User: The target is the bacterial protein COG2929: MKITWSEEKNIELESLRGLNFEMVLAAIDDGKILADEQHPNLKDYGHQRILILNIDGYAVTVPYVINNNEIFLKTMFKDRKIQRRYYGK
The starting design is a 71-residue minibinder: QEEEEEEELEALLELARRDPRRFRRAFERFMRRRRRRPSRARSSRRTRALILFLLRLYPENGGSYRPAFAQ

Co-folded model of the target and the binder:
Amino acid sequence: MKITWSEEKNIELESLRGLNFEMVLAAIDDGKILADEQHPNLKDYGHQRILILNIDGYAVTVPYVINNNEIFLKTMFKDRKIQRRYYGK
Amino acid sequence: QEEEEEEELEALLELARRDPRRFRRAFERFMRRRRRRPSRARSSRRTRALILFLLRLYPENGGSYRPAFAQ
């Protein structure tokens, strides 16, 4: 089983959001997992899960899927509602 | 040290099948210890994958992992 991502997406995330998937690996290593949830739209996204991480004091949301012994990270972003939920801001 | 941690995670995987409530408590203790440790060396690919796999076995409504200690 391995954790994978699109390198094109990774470059995009770094350029546009200052985020990269390597931060996900670091958060797992440091036990900075706030939540792991089933995607709320089971009809269209039933195989998709949502990882929520503490990265530098911010709640970062990481949609991912699992296929054939592979964990594929789709994207990552900060969400104001989730940030407020965990850190009151 | 990494080998011992992987063995603990594999034991948690077995526990999740037998006794989901004990699994939940034991996995939360594991994650709490991991979070409280000082800066760590990088974990192996296997350790990271085991942690993510165990998250989906967490026995909450809808299969959600939301530990109280992380709130």
């Amino acid at each position: 089983m391995k954790i994978t991502w699109s390198e094109e997406k990774n470059i995009e995330l770094e350029s546009l959001r200052g985020l990269n998937f390597e931060m996900v690996l670091a958060a797992i290593d440091d036990g900075k997992i706030l939540a792991d949830e089933q995607h709320p739209n089971l009809k269209d996204y039933g195989h998709q899960r949502i990882l929520i991480l503490n990265i530098d004091g911010y709640a970062v949301t990481v949609p991912y899927v699992i296929n054939n012994n592979e964990i594929f990270l789709k994207t990552m972003f900060k969400d104001r509602k989730i940030q407020r939920r965990y850190y009151g801001k | 040290q990494e080998e011992e941690e992987e063995e603990e995670l594999e034991a948690l995987l077995e526990l999740a099948r037998r006794d989901p409530r004990r699994f939940r408590r034991a996995f939360e203790r594991f994650m709490r210890r991991r979070r409280r440790r000082p800066s760590r060396a990088r974990s192996s690919r296997r350790t990271r994958a085991l942690i993510l796999f165990l998250l989906r076995l967490y026995p909450e409504n809808g299969g959600s992992y939301r530990p109280a200690f992380a709130q």
How does it sit?

Advisor: The binder's third helix lays I51, L52 and L55 across a hydrophobic patch that includes target I3, I28, I33, L51 and I71. Binder R34, S43 and R48 gather around target D29, while the binder's tail follows a target strand, pairing its Y65 backbone with that of target D36. All structures and binding effects here are computed estimates, untested by experiment.

User: Binder R42 grazes target D29, and binder L55 rests against target I33 and D36. Would R42V+L55A tighten or loosen the grip on the target?

Advisor: Loosen it, by prediction. V42 still grazes target D29, but A55 hardly reaches its partners, and binder L52 loses target I3 and I28. Shortening the leucine may leave a gap, though either edit could be responsible.

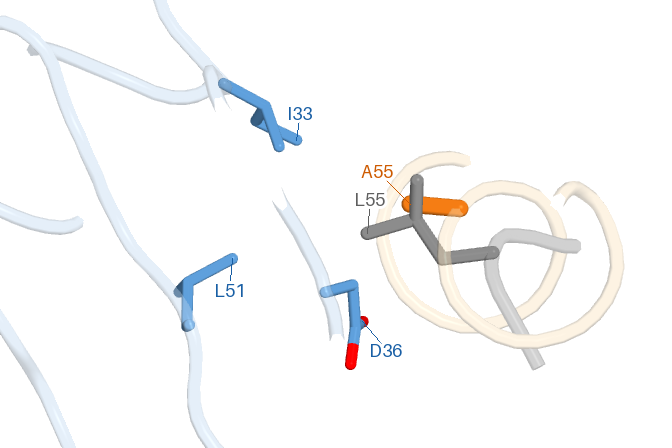
Binder edit L55A beside target I33, D36 and L51, with the old side chain gray, the new one orange and target residues blue. Here and below, any dashes link polar atoms that lie close in one sampled model; the discussion ignores those that don't recur across predictions.

User: Binder L54 has no stable target contact, and binder S64 touches target E37. Does L54A+S64R strengthen or weaken the complex?

Advisor: Weakens it, in the model. Neither new residue holds the target, and two backbone hydrogen bonds disappear: binder G63 to target R49, and binder Y65 to target D36. The pair seems to unseat the tail.

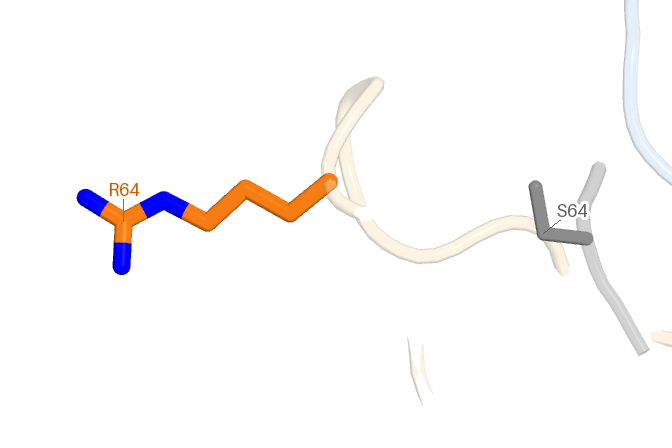
Binder edit S64R, with the old binder laid onto the new pose and no target residue near enough to draw.

User: Binder S43 hydrogen-bonds to target D29 through both backbone and side chain, and binder I51 lies against target I28. Assess whether S43A+I51Y damages binding.

Advisor: It does; predicted binding suffers greatly. No reliable bound arrangement emerges, so new contacts cannot be read. Losing the serine hydroxyl, crowding the patch with tyrosine, or both could explain it.

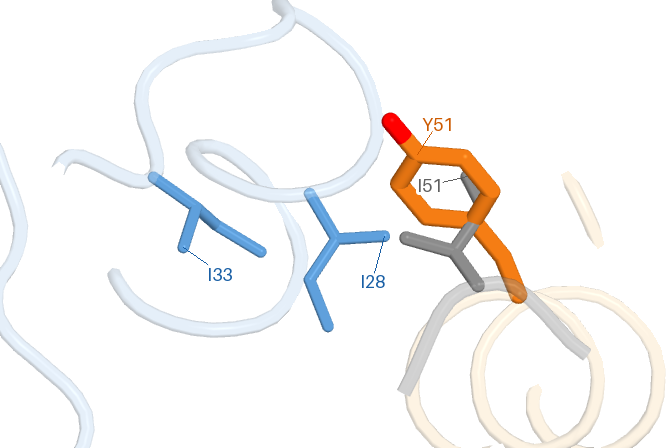
Binder edit I51Y near target I28 and I33.

User: Binder L52 nestles among target I3, I28, L51 and I71. Is binding diminished in the L52I mutant?

Advisor: No; it is predicted to be enhanced, and this mutant becomes the parent for further edits. I52 exchanges target I3 for target Y64 and keeps the other three. Isoleucine is the same size but branches nearer the backbone, which apparently suits this pocket.

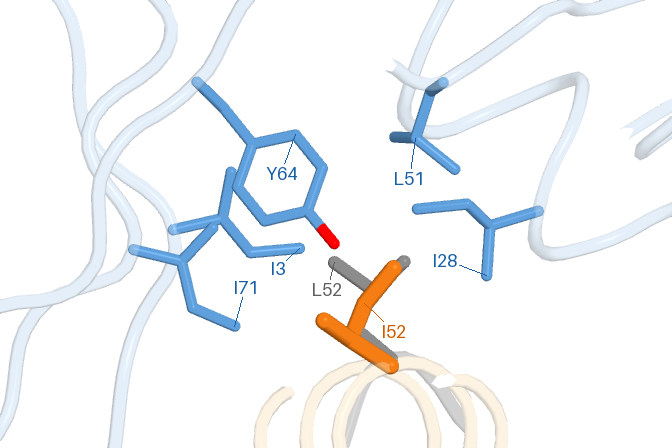
Binder edit L52I among target I3, I28, L51, Y64 and I71.

User: Binder R34 leans on target D29 and hydrogen-bonds to its backbone. True or false: compared with the parent, R34Y changes binding very little.

Advisor: False; computed binding deteriorates sharply, and the binder cannot be placed with confidence. A rigid, neutral ring probably cannot replace a flexible, positive side chain beside this acidic residue.

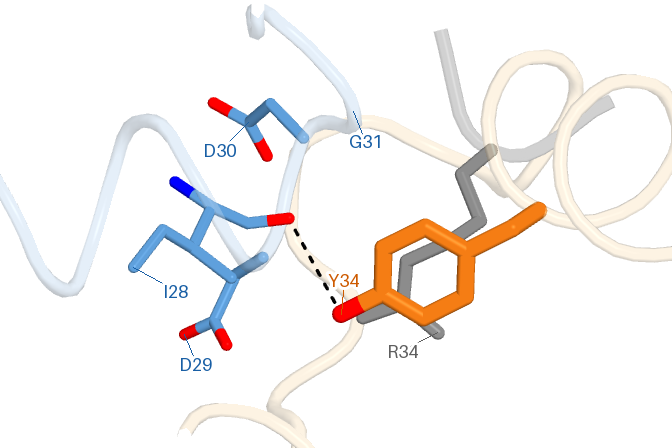
Binder edit R34Y with target I28, D29, D30 and G31.

User: Binder F53 only brushes target M1. Can F53E be regarded as beneficial for engagement of the target?

Advisor: Yes, it is predicted to be beneficial, and it joins L52I in the parent. E53 settles against target M1, while binder M31 loses target G31. A polar residue may suit this spot better than an underused aromatic ring, but the contacts offer no clear explanation.

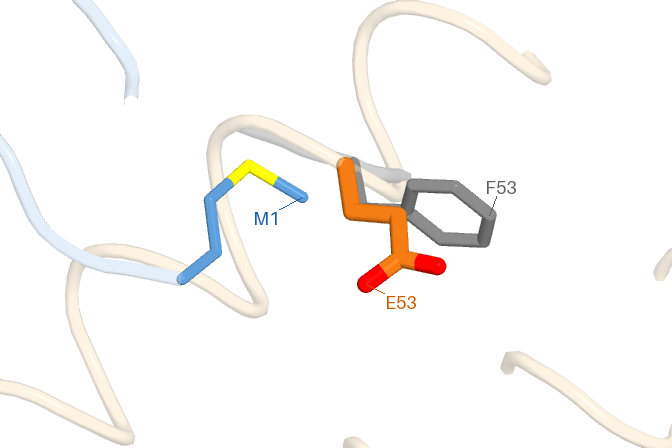
Binder edit F53E beside target M1.

User: Binder R34 now bonds to the backbone of target I28 and D29 and presses on target D29 and G31. Binder A70 touches target L34. Would R34V+A70G tighten or loosen the grip?

Advisor: Loosen it, according to the model. V34 touches only target D30, G70 makes no lasting contact, and binder S43 loses its backbone bond to target D29. Binder R37 picks up a bond to that residue's backbone, apparently too little to offset the two trimmed side chains.

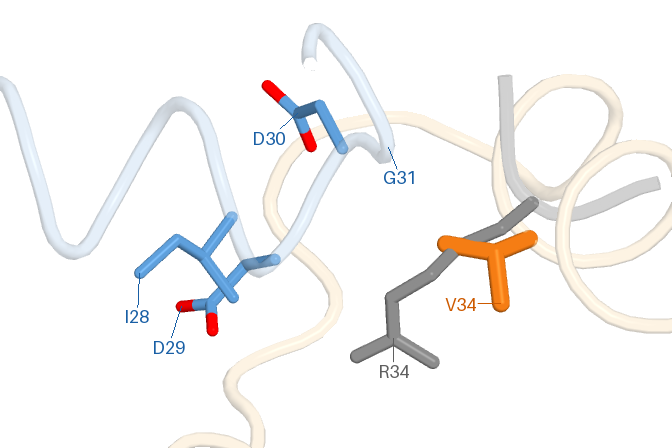
Binder edit R34V with target I28, D29, D30 and G31.

User: Binder S43 has two hydrogen bonds to target D29, and binder A49 touches target M1. Does S43N+A49M strengthen or weaken the complex?

Advisor: Weakens it severely, as modelled. N43 loses both bonds, M49 still meets target M1, and binder I52 loses target L51 and Y64. Either larger side chain might nudge the helix out of position.

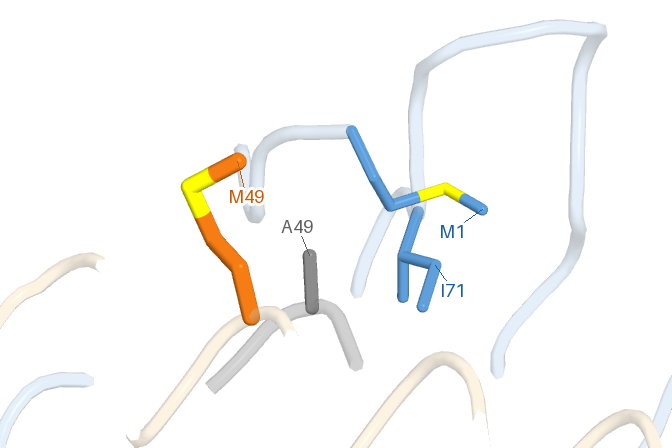
Binder edit A49M near target M1 and I71.

User: Binder I52 contacts target I28, L51, Y64 and I71. Assess whether I52Y damages binding.

Advisor: It does; binding is expected to suffer badly, and no trustworthy complex emerges. A pocket that accepts leucine and isoleucine is probably too tight for a ring and poorly suited to its hydroxyl.

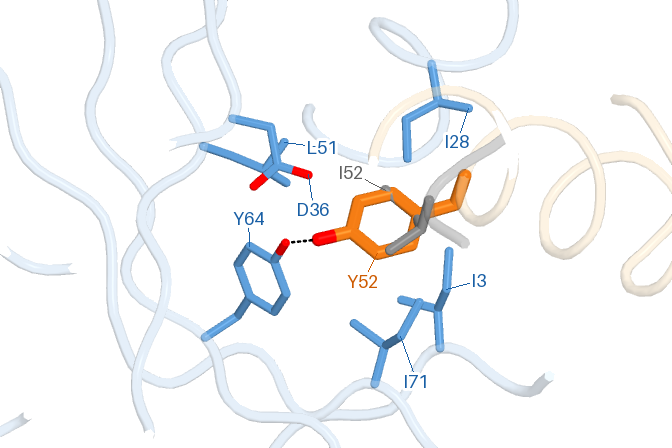
Binder edit I52Y among target I3, I28, D36, L51, Y64 and I71.

User: Binder R34 holds the backbone of target I28 and D29 while lying against target D29 and G31. Is binding diminished in the R34H mutant?

Advisor: Yes, greatly diminished in the prediction. H34 keeps both hydrogen bonds but loses the packing, and the binder's tail loses its backbone bonds to target R49 and D36. Hydrogen bonding alone seems insufficient here; arginine's reach and charge probably matter too.

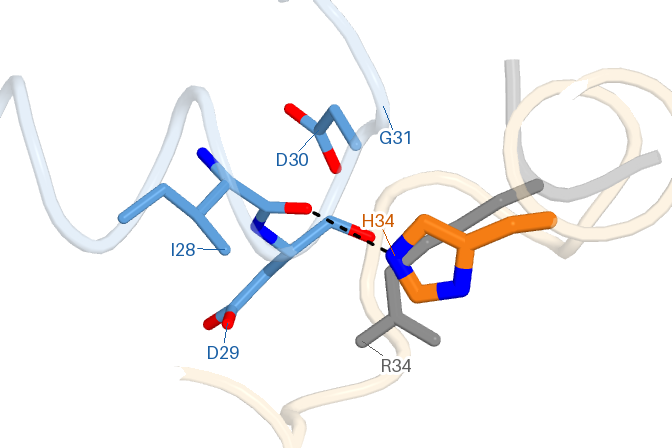
Binder edit R34H with target I28, D29, D30 and G31.

User: Binder L57 makes no consistent target contact. True or false: compared with the parent, L57A changes binding very little.

Advisor: False; predicted binding deteriorates. A57 also stays off the target, and binder M31 and R35 even gain contact with target G31, so the contacts don't explain the loss. The leucine may support the binder's own fold.

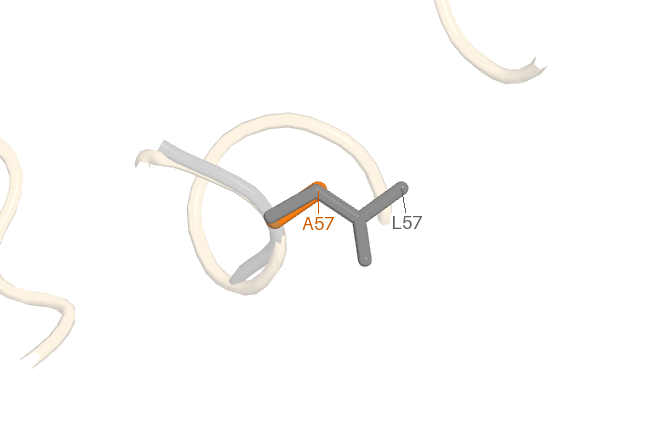
Binder edit L57A, with no target residue close enough to draw.

User: Binder A11 has no regular target partner. Binder R48 lies along target L25 and I28 and forms a salt bridge with target D29. Can A11R+R48L be regarded as beneficial?

Advisor: No, it is computed to be inconsequential, so the parent stays. R11 finds no partner, and L48 touches the same three target residues without the salt bridge. Binder R34 now bridges to target D29, which may compensate.

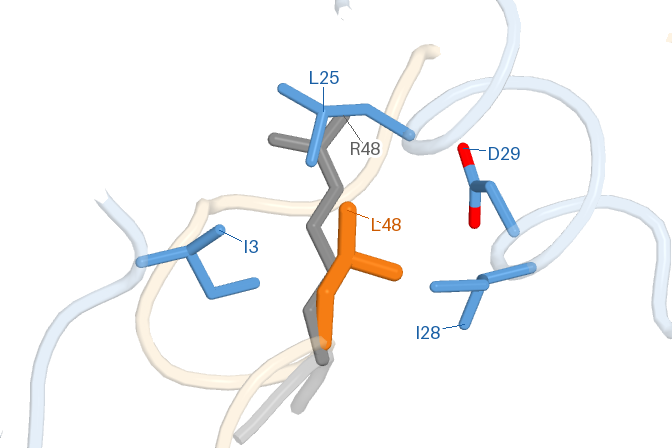
Binder edit R48L with target I3, L25, I28 and D29.

User: The parent thus keeps R48 against target L25, I28 and D29. Would R48M tighten or loosen the grip?

Advisor: Neither, likely; predicted binding is about level and the edit is not kept. M48 covers the same residues, and binder R34 again takes over the salt bridge. Nonpolar bulk appears sufficient at this position.

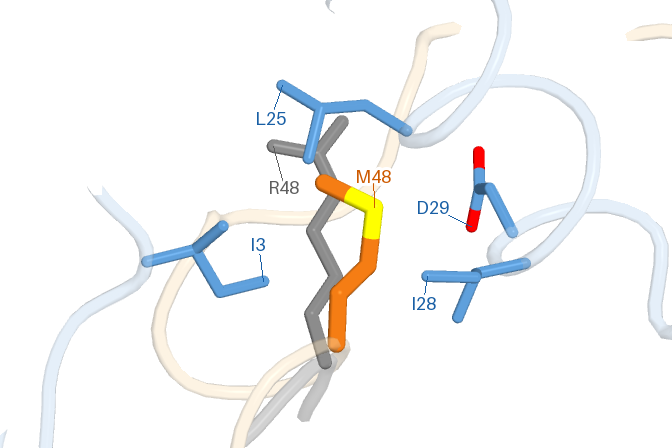
Binder edit R48M with target I3, L25, I28 and D29.

User: Binder R35 just skims target D30 and G31. Does R35Y strengthen or weaken the complex?

Advisor: Weakens it markedly, by prediction. Y35 rests on target G31, but binder R34 loses its packing against target D29 and G31, and binder M31 loses target I33. The ring may displace its neighbours, and removing a positive charge near acidic residues could add to the cost.

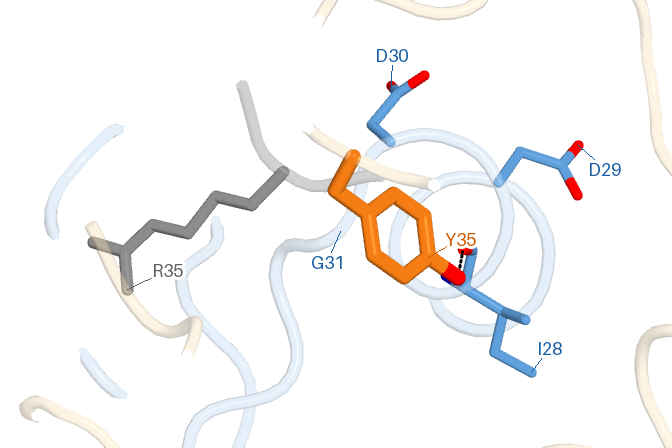
Binder edit R35Y with target I28, D29, D30 and G31.

User: Binder R48 still meets target L25, I28 and D29, while binder F69 has no settled contact. Assess whether R48L+F69Y damages binding.

Advisor: It doesn't; modelled binding improves, and both edits enter the parent. L48 keeps those three neighbours, and Y69 lies against target I33 and hydrogen-bonds to its backbone. Since the other mutants at binder position 48 change little, the new hydroxyl is the likelier cause, although F69Y is not tested alone.

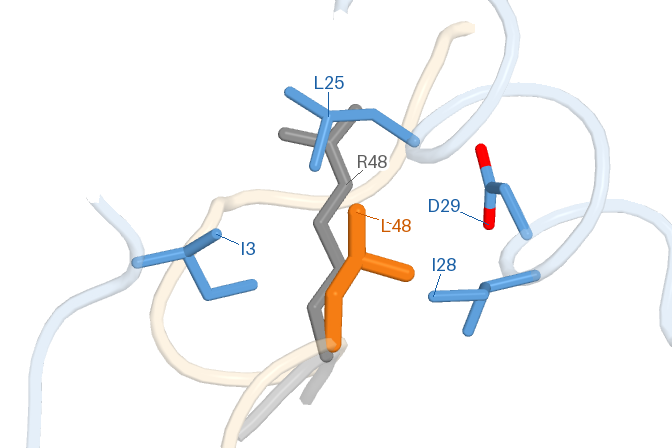
Binder edit R48L beside target I3, L25, I28 and D29.

User: Binder S43 retains both bonds to target D29, and binder P59 has no stable partner. Is binding diminished in the S43A+P59I mutant?

Advisor: Yes, predicted binding falls steeply. A43 keeps only the backbone bond, I59 grazes target D36, and binder M31 and R35 lose target G31. The missing hydroxyl is a plausible cause, but replacing proline could also loosen the loop.

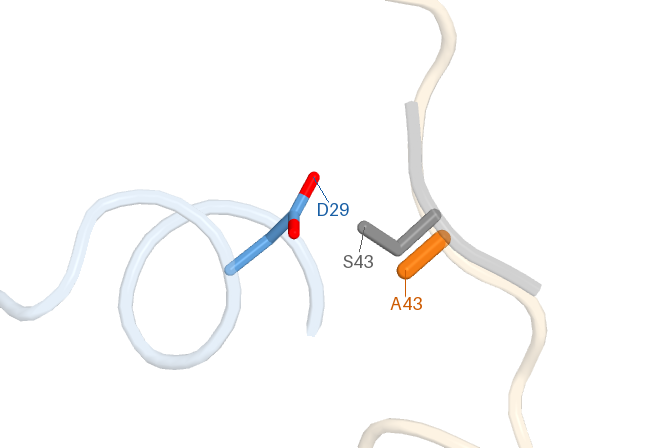
Binder edit S43A beside target D29.

User: Which design comes out best overall?

Advisor: The one carrying R48L+L52I+F53E+F69Y, which has a confidently modelled interface and is predicted to bind far better than the start.

Its sequence is: QEEEEEEELEALLELARRDPRRFRRAFERFMRRRRRRPSRARSSRRTLALIIELLRLYPENGGSYRPAYAQ

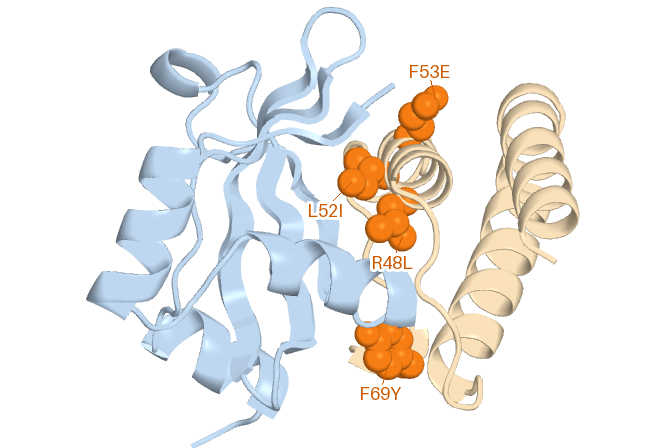
The whole final complex, with the target pale blue, the binder pale orange and side chains that differ from the start as orange spheres.

User: What does this target want from a binder?

Advisor: The predictions favor aliphatic side chains on the hydrophobic patch around target I28. That means isoleucine at binder position 52, with binder I51 and L55 retained, though those two are changed only in pairs. Binder position 48 accepts arginine, leucine or methionine, and position 53 prefers glutamate to phenylalanine.

Around target D29, D30 and G31, they favor arginines at binder positions 34 and 35, and probably serine at 43, since every paired mutant replacing it fares much worse. Along the target strand, they favor a tail that keeps its backbone bonds to target D36 and R49, with binder Y69 likely adding an anchor at target I33.

They argue against tyrosine at binder positions 34, 35 and 52, shorter substitutes for binder R34, and trimming binder L57, even though it makes no steady contact with the target.